The starting design was an antibody Fv set against the helices and C-terminal tail of the bacterial small ribosomal subunit protein bS20. All structures here are computer models, and every effect on binding was predicted from them rather than measured.

Target: MPNLKSSKKRARQAIKRTAYNRYWRKTMKTYIKKARKAILAGNLEEARKLVYDAQRMIDKVASKGVIHKREAARRKSRIMGMLAKAEKSMAQTQE

Starting design: VH: QVQLQQPGAELVKPGASVKLSCKASGYTSILDSINWVKQRPGQGLEWIGNIYPEEGFINYNEKFKRKATLTVDTSSSTAYMQLSSLTSDDSAVYYCVRWVIGKRLKDYWGQGTLVTVSA VL: DIVMTQAAPSVSVTPGESVSISCRSSKSLLNSDGSNSLYWFLQRPGQSPQLLIYRGSNRYSGVPDRFSGSGSGTAFTLRISRVEAEDVGVYYCLQDLDGPYTFGAGTKLELK

Here is the predicted structure of the unmutated complex.
């Protein structure tokens, strides 16, 4: 006969882990969204600050085991690449 | 030379949906946005929202968040705005506006699409 | 939301004279680089709006120098000198500092 007490414990732990992961992923995505918004507005000084904050948050979330190292590297590379494209666009003379 | 092409008019029935198109000649920068602006007859201008075609990033005016859905087809350089659950209050001219942020600002306005909601 | 107020719904001017159109914002539009997120448009009858002034005081390409923008922060003015018949239409201010982007209600310019 299965251990009902052990089964209930596993269910409670799964709920807590899911909530923990959801919170930290949401927090990370909020930081990334703020940075992307500043980049697209062309506010490059603020964007640089927010990209730095987003990179730190991505690494923090990865250190908690919520995302894999490969995902963290990809997300940082993407936001840095986005900033670099915006800086190039702001430096170029338009027609 | 036309930078943004919009159909001139759309006649639609109440309760239906309509999908308005805005074809650009191309996008040049990650900072290019397509904005949508509403103007009811004899009235002022209201910003509906925008989309950044390269990044797919979308912003809505909360007033229109349940009315409008913005999309883009990057392969055809065409932005779309779908208006749902149409009522007579939706009868207006709808402009698309390419807003190009860079060393200098550039804007390009479509000629507008007149949407008429009539039974 | 940032409220943009154009107190005068219309102005009348004799051709050849000058006129000023005011716009106020409920929040400062001044950016850290000293520019203002404030724009002026003219909509002539039956036409799309056209940009006259961007970022507070910069004249858009092809706009005559008799149009000038001034002011900073929360108070802005569009000045039109030597008004011509082609200047007839509705003038709007716009802010793009924060979403939602918002227009003033417009000021209609009429000739006497």
């Amino acid at each position: 006969m299965p251990n009902l007490k052990s089964s209930k414990k596993r269910a409670r732990q799964a709920i807590k882990r899911t909530a923990y992961n959801r919170y930290w992923r949401k927090t990370m995505k909020t930081y990334i969204k703020k940075a992307r918004k500043a980049i697209l507005a062309g506010n490059l000084e603020e964007a640089r600050k927010l990209v730095y904050d987003a990179q730190r948050m991505i690494d923090k979330v990865a250190s908690k085991g919520v995302i894999h190292k490969r995902e963290a590297a990809r997300r940082k590379s993407r936001i840095m690449g986005m900033l670099a494209k915006a800086e190039k666009s702001m430096a170029q003379t338009q027609e | 030379q036309v930078q943004l092409q919009q159909p001139g008019a759309e006649l639609v029935k109440p309760g239906a949906s309509v999908k308005l198109s805005c074809k650009a000649s191309g996008y040049t920068s990650i900072l290019d946005s397509i904005n949508w602006v509403k103007q009811r007859p004899g009235q002022g201008l209201e910003w509906i929202g925008n989309i950044y075609p390269e990044e797919g990033f979308i912003n809505y005016n909360e007033k229109f968040k349940r009315k409008a859905t913005l999309t883009v087809d990057t392969s055809s350089s065409t932005a779309y705005m779908q208006l749902s659950s149409l009522t007579s209050d939706d009868s207006a001219v709808y402009y698309c506006v390419r807003w190009v942020i860079g060393k200098r600002l550039k804007d390009y306005w479509g000629q507008g699409t007149l949407v008429t909601v009539s039974a | 939301d940032i409220v943009m107020t154009q107190a005068a719904p219309s102005v009348s001017v004799t051709p050849g004279e000058s006129v000023s159109i005011s716009c106020r914002s409920s929040k400062s539009l001044l950016n850290s680089d000293g520019s203002n997120s404030l724009y002026w448009f003219l909509q002539r009858p039956g036409q799309s709006p056209q940009l006259l002034i961007y970022r507070g005081s910069n004249r858009y390409s092809g706009v005559p120098d008799r149009f000038s923008g001034s002011g900073s922060g929360t108070a802005f003015t569009l000045r039109i000198s030597r008004v011509e018949a082609e200047d007839v239409g509705v003038y709007y201010c716009l802010q793009d500092l924060d979403g939602p982007y918002t227009f003033g209600a417009g000021t209609k310019l009429e000739l006497k």

Residues are numbered sequentially along each chain. Antibody residues carry VH or VL, and all others belong to the target.

VH supplied the main contacts. In CDR-H1, VH Ile30 lay against Met82, Lys85 and Ala86, and VH Leu31 against Leu40, Ser89 and Met90. In CDR-H2, VH Tyr52 and VH Phe57 also met Leu40, while VH Glu54 and VH Glu55 formed salt bridges with Lys85 and Arg36, respectively. CDR-H3 reached Ala41 and the tail. Each mutant was built on and compared with the best design so far, the incumbent.

## VH E55V

VH E55V was predicted to be neutral. Valine gave up the glutamate's salt bridge to Arg36 and its packing against Met82, and the neighbouring bridge from VH Glu54 to Lys85 also disappeared. VH Leu31 gained contact with Ala86, which may have compensated. The starting design remained the incumbent.

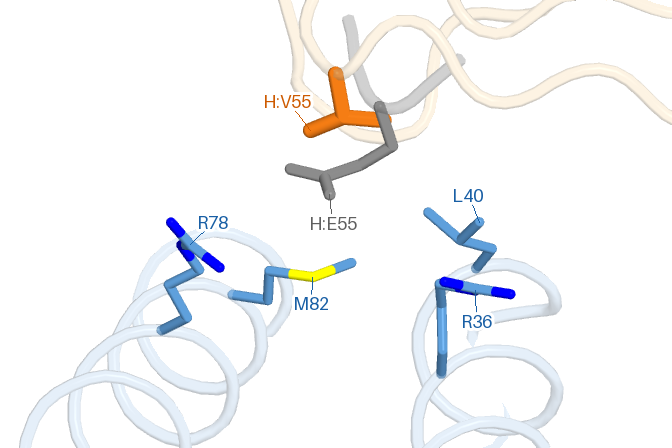
VH E55V is shown near Arg36 and Met82, with the old side chain gray, the new one orange and target residues blue. Here and below, any dashes link polar atoms that lie close in one sampled model; the discussion ignores those that don't recur across predictions.

## VH L31E/N59Y

The double mutant VH L31E/N59Y scored far below the incumbent. It could not be placed reliably on the target. VH Leu31 had sat against Leu40 and Met90, whereas VH Asn59 in CDR-H2 only grazed Lys37. Burying a carboxylate among nonpolar side chains is costly, which makes L31E the likelier cause, though the pair was not separated.

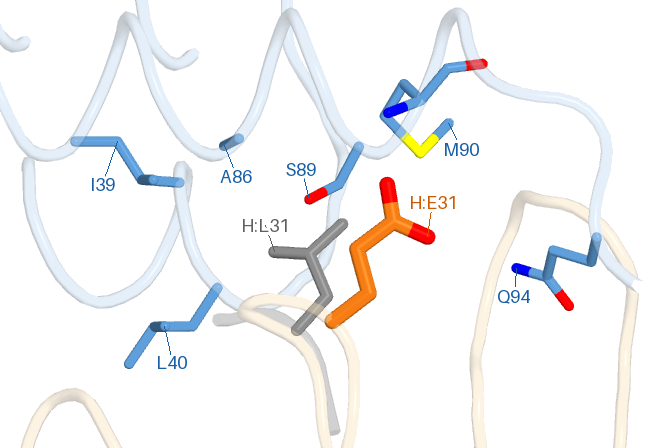
VH L31E, laid onto the incumbent's pose, is shown with Leu40, Ser89 and Met90.

## VH G102E

VH G102E was predicted to bind more weakly. The CDR-H3 glycine had lightly brushed Met90 and Gln94, and the mutant's position was uncertain. Glutamate may have crowded this spot or restricted a backbone shape that glycine allows.

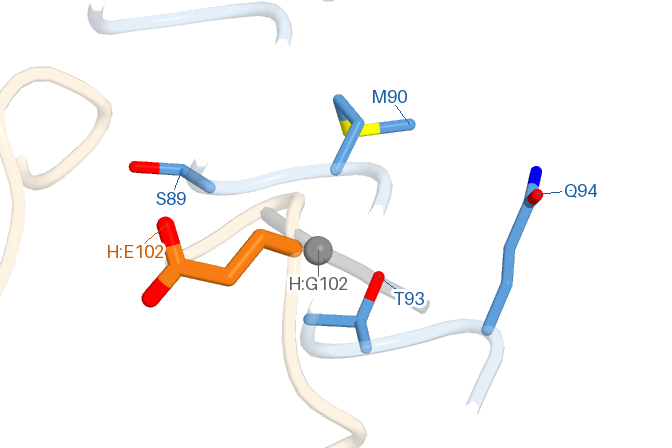
VH G102E is shown beside Met90 and Gln94.

## VH K106T

The prediction for VH K106T was strongly deleterious. This CDR-H3 lysine had lain against the terminal Glu95 and hydrogen-bonded to its backbone. The mutant yielded no dependable model of the complex, perhaps because short, neutral threonine lacks both the reach and the charge to engage an acidic chain end.

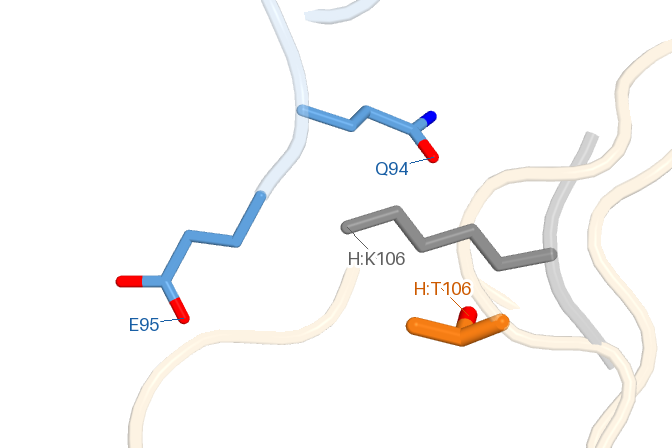
VH K106T is superimposed on the incumbent's pose near Gln94 and Glu95.

## VL S32A

VL S32A scored far below the incumbent. The serine, in CDR-L1, had made only glancing contact with Glu45, yet removing its hydroxyl left the binding mode unresolved. So faint a contact does not explain so large a drop.

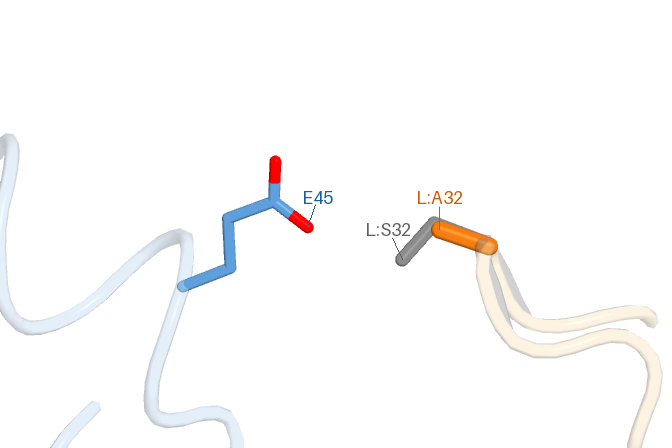
VL S32A is overlaid on the incumbent's pose next to Glu45.

## VH I30V

With VH I30V, the Fv was predicted to bind more weakly. Valine, one carbon shorter, still touched Lys85 and Ala86 but no longer reached Met82. The salt bridge from VH Glu55 to Arg36 was lost too. Isoleucine's extra length probably helped fill the space against this helix.

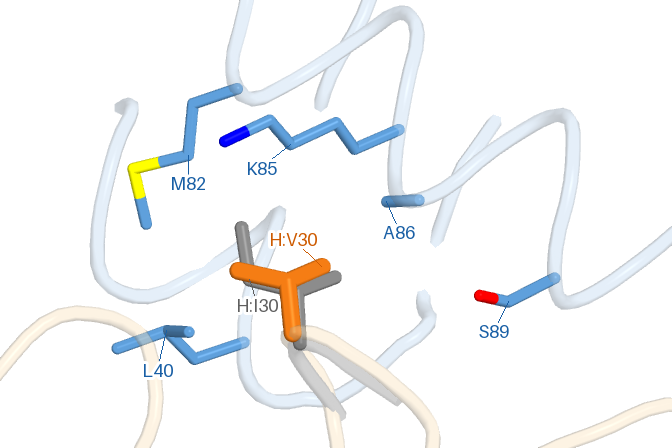
VH I30V is shown facing Met82, Lys85 and Ala86.

## VH I101S

VH I101S scored level with the incumbent. Serine kept the isoleucine's contact with Ala41 and added a hydrogen bond to the Leu40 backbone, while VH Ile30 gained packing against Leu40. These additions may have offset the smaller nonpolar surface in CDR-H3. The mutation was not kept.

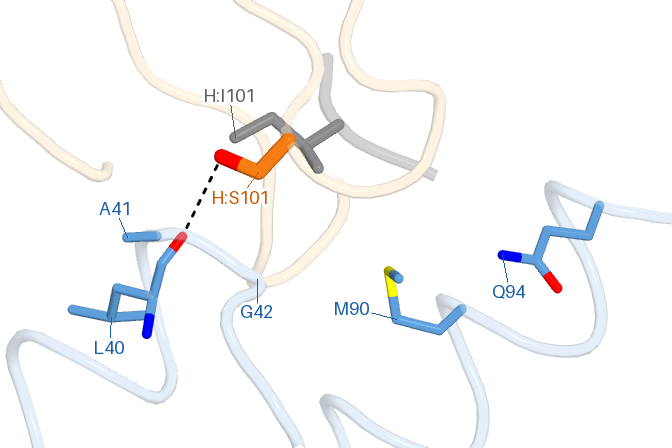
VH I101S is shown alongside Leu40 and Ala41.

## VL S37M

VL S37M was predicted to bind more tightly. Neither serine nor methionine at this CDR-L1 position made lasting contact with the target. The changes appeared in the other chain, where VH Leu31 gained Ala86 and VH Ile101 gained Met90. Methionine may have acted indirectly, by adjusting how the loops sat against one another. This mutant became the incumbent.

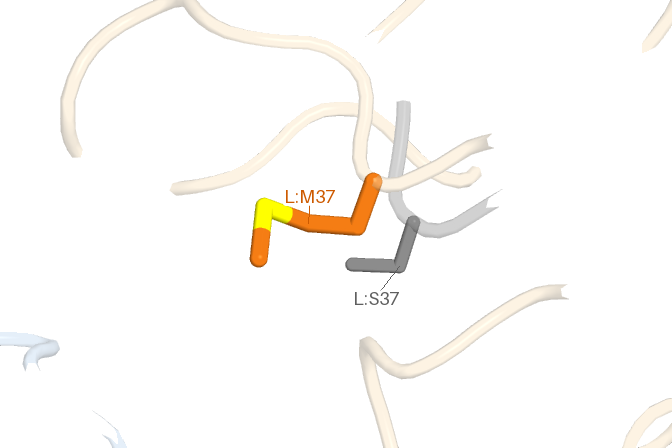
VL S37M is shown with no target residue close enough to be drawn.

## VH I101L/L105V

Together, the CDR-H3 mutations VH I101L/L105V were predicted to be beneficial. VH Leu101 rested on Ala41, whereas the incumbent's isoleucine had rested on Met90. VH position 105 had no persistent target contact before or after, and VH Ile30 lost Ala86. The loop may have fitted better, but neither mutation can be credited alone. Both were carried forward with VL S37M in the new incumbent.

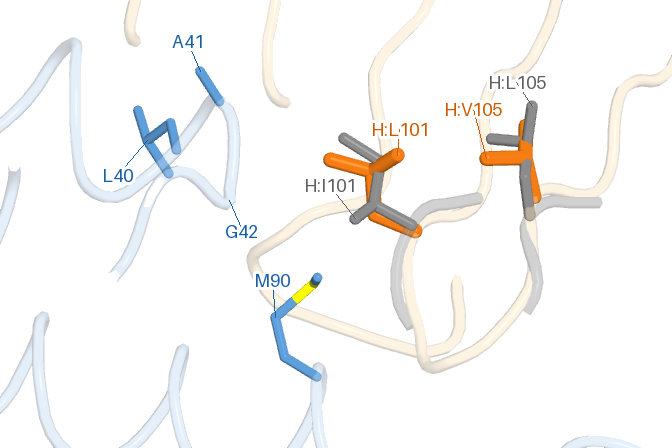
VH I101L/L105V is shown with Leu40, Ala41 and Met90.

## VH L31T

VH L31T was predicted to bind much more weakly. Leucine had spanned two helices, touching Leu40 on one and Ala86, Ser89 and Met90 on the other. Threonine retained only Leu40, although VH Ile30 recovered Ala86. A small, partly polar residue was apparently unable to bridge the gap.

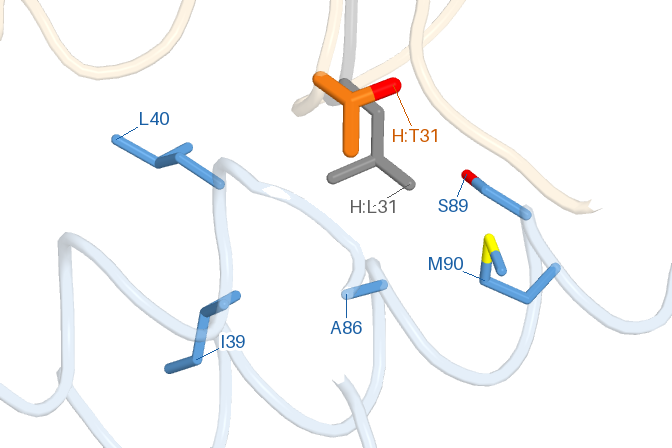
VH L31T is shown among Leu40, Ala86, Ser89 and Met90.

## VH F57Q

A large drop below the incumbent's score followed VH F57Q. The ring had covered Lys33, Arg36, Lys37 and Leu40, of which glutamine kept only Leu40. VH Glu55 also lost Leu40 and VH Lys106 lost Gln94, while VH Ile30 regained Ala86. Lysine and arginine have long nonpolar stems, which probably explains why a flat aromatic ring suited this basic stretch of helix.

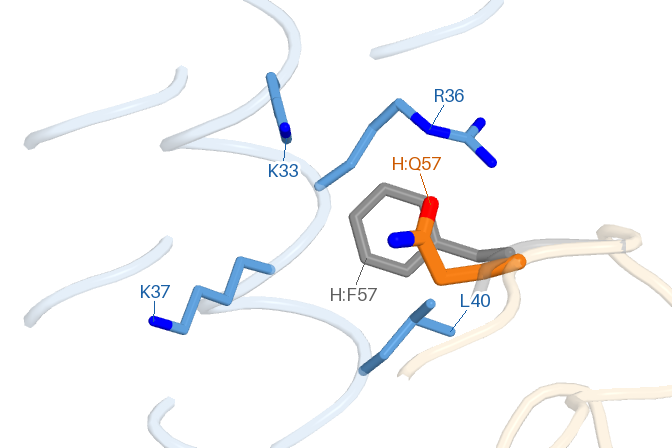
VH F57Q is shown against Lys33, Arg36, Lys37 and Leu40.

## VH N59E/K103Y

VH N59E/K103Y was predicted to be strongly deleterious. No trustworthy pose emerged. VH Asn59 had only skimmed Lys37, but VH Lys103 in CDR-H3 had formed backbone-to-backbone hydrogen bonds with Met90 and Gln92 and packed against Ala91 and Gln92. Tyrosine might have disturbed that pairing, although the new glutamate could also have been responsible.

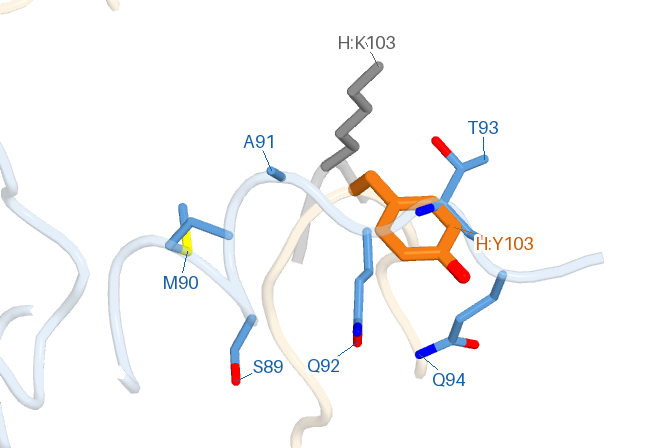
VH K103Y, placed on the incumbent's pose, is shown with Met90, Ala91 and Gln92.

## VH L101S

The VH L101S mutant scored far below the incumbent. Leucine's packing on Ala41 gave way to marginal contacts with Leu40, Ala41, Gly42 and Met90. VH Lys103 lost both backbone hydrogen bonds and VH Lys106 lost Gln94, though VH Ile30 regained Ala86.

Serine here had been neutral in the starting design, where it hydrogen-bonded to Leu40. This time it made no such bond and replaced a different residue in a changed background. The remodelled CDR-H3 seems to have relied on leucine to hold it against the tail.

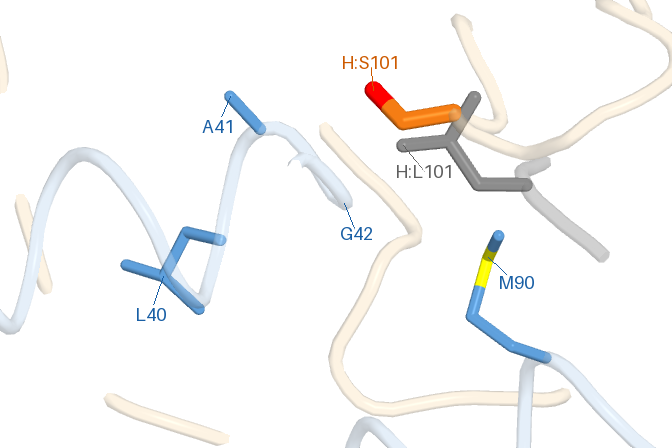
VH L101S is shown near Leu40, Ala41, Gly42 and Met90.

## VH Y52V

Much weaker binding was predicted for VH Y52V. In the incumbent, tyrosine both packed against Leu40 and hydrogen-bonded to its backbone. Valine has neither the ring nor the hydroxyl, which plausibly explains why the mutant could not be positioned with confidence.

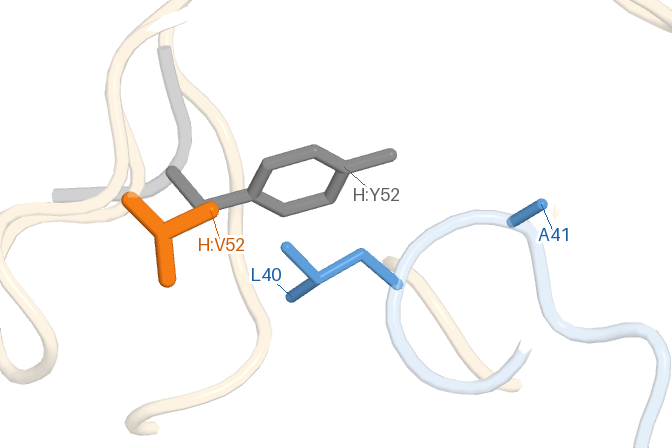
VH Y52V is shown next to Leu40 and Ala41.

## VL D33H

VL D33H was neutral in the prediction. Histidine packed against Glu45, which the CDR-L1 aspartate had scarcely reached, but VL Asn31 lost its hydrogen bond to Asn43. The gain and loss may have cancelled, and the incumbent stayed.

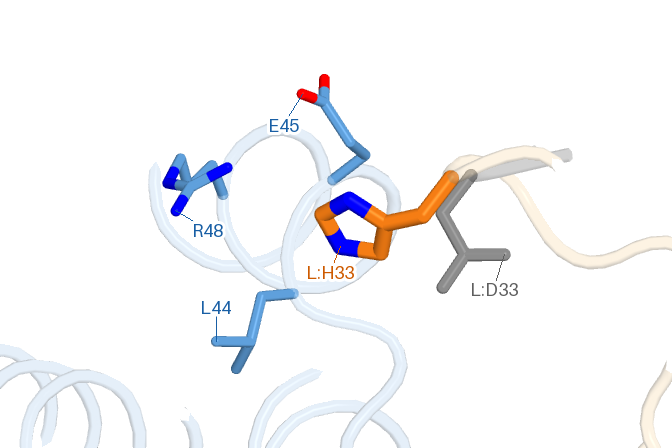
VL D33H is shown with Leu44, Glu45 and Arg48.

## VH E55V/V100I

VH E55V/V100I scored far below the incumbent. VH Val55 kept Leu40 but lost Met82 and the salt bridge to Arg36, and the bridge from VH Glu54 to Lys85 again disappeared. VH Ile30 regained Ala86. In CDR-H3, VH position 100 only grazed Gln94 with either side chain. Since E55V alone had been neutral earlier, the drop could reflect V100I, a greater reliance on the salt bridges in this background, or both.

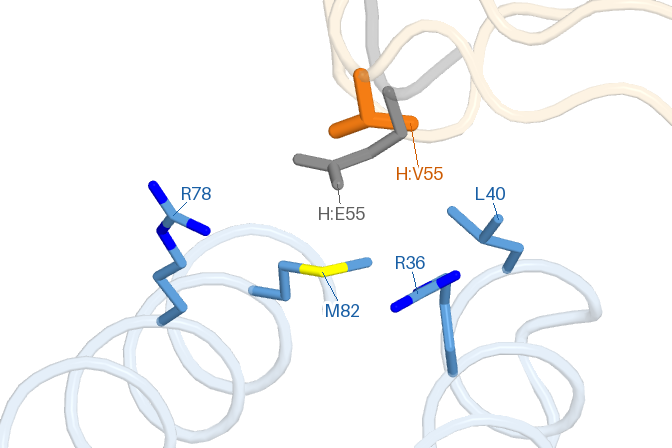
VH E55V is shown with Arg36, Leu40 and Met82.

## VH L31R

VH L31R was predicted to bind far more weakly. Leucine's seat among Leu40, Ala86, Ser89 and Met90 was replaced by no well-defined arrangement. Taken with the threonine and glutamate mutants, this suggested a site that needs nonpolar bulk and tolerates charge poorly.

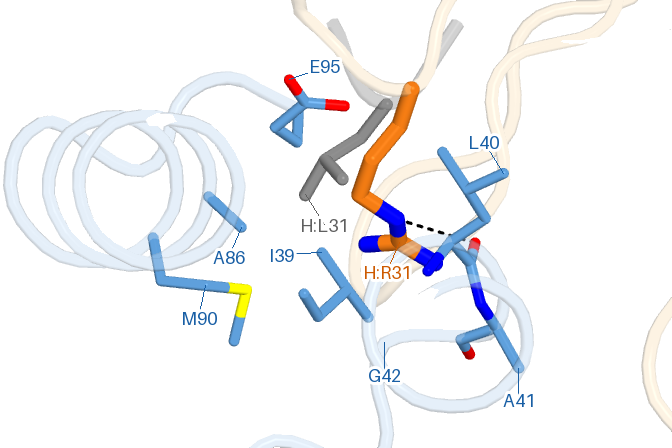
VH L31R is shown with Leu40, Ala86 and Met90.

## VH E55V/K103R

The pair VH E55V/K103R was predicted to be deleterious. VH Arg103 preserved the backbone hydrogen bonds to Met90 and Gln92 and traded packing on Ala91 and Gln92 for a hydrogen bond to Thr93. VH Val55 again kept only Leu40, and the salt bridges to Arg36 and Lys85 were both lost. Their loss may have contributed, but arginine was never tested alone.

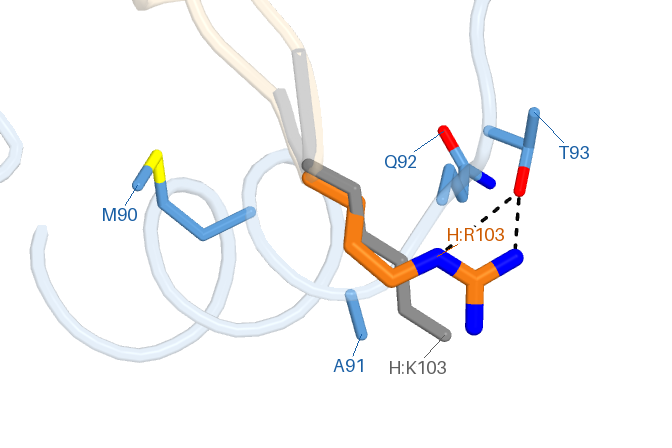
VH K103R is shown beside Met90, Ala91, Gln92 and Thr93.

## The resulting design

The best design carried VL S37M and VH I101L/L105V. It scored far above the starting design, and its interface was modelled with confidence.

Final design: VH: QVQLQQPGAELVKPGASVKLSCKASGYTSILDSINWVKQRPGQGLEWIGNIYPEEGFINYNEKFKRKATLTVDTSSSTAYMQLSSLTSDDSAVYYCVRWVLGKRVKDYWGQGTLVTVSA VL: DIVMTQAAPSVSVTPGESVSISCRSSKSLLNSDGSNMLYWFLQRPGQSPQLLIYRGSNRYSGVPDRFSGSGSGTAFTLRISRVEAEDVGVYYCLQDLDGPYTFGAGTKLELK

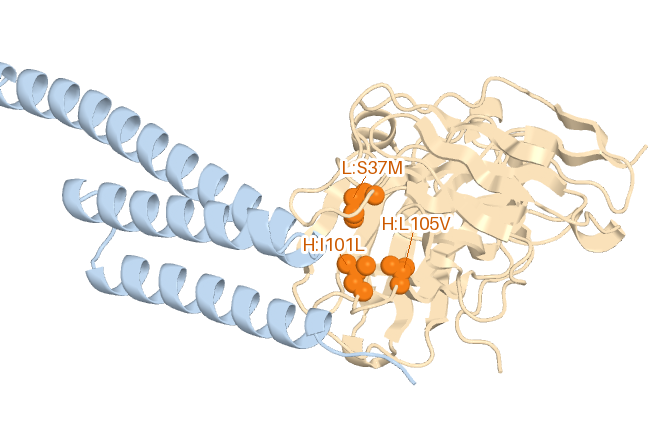
The whole final complex is shown with the target pale blue, the binder pale orange and the side chains that differ from the start as orange spheres.

The predictions favor a binder that covers the nonpolar patch formed by Leu40, Met82, Ala86 and Met90. That calls for full-sized aliphatic side chains at VH Ile30 and VH Leu31, a tyrosine at VH 52 to pack and hydrogen-bond at Leu40, and an aromatic ring at VH 57 across Lys33, Arg36 and Lys37. At the rim, they lean toward keeping VH Glu54 and VH Glu55 opposite Lys85 and Arg36, though the evidence for these salt bridges was mixed.

In CDR-H3, they favor VH Leu101 on Ala41 together with VH Val105, glycine at VH 102, backbone pairing from VH 103 to Met90 and Gln92, and lysine at VH 106 toward the tail. In CDR-L1, they favor VL Ser32 and VL Met37, despite little or no direct contact. The changes they most clearly disfavor are putting charge or polarity at VH 31, replacing the CDR-H2 rings, and shortening the side chains at VH 30, VH 106 or, in the final loop, VH 101.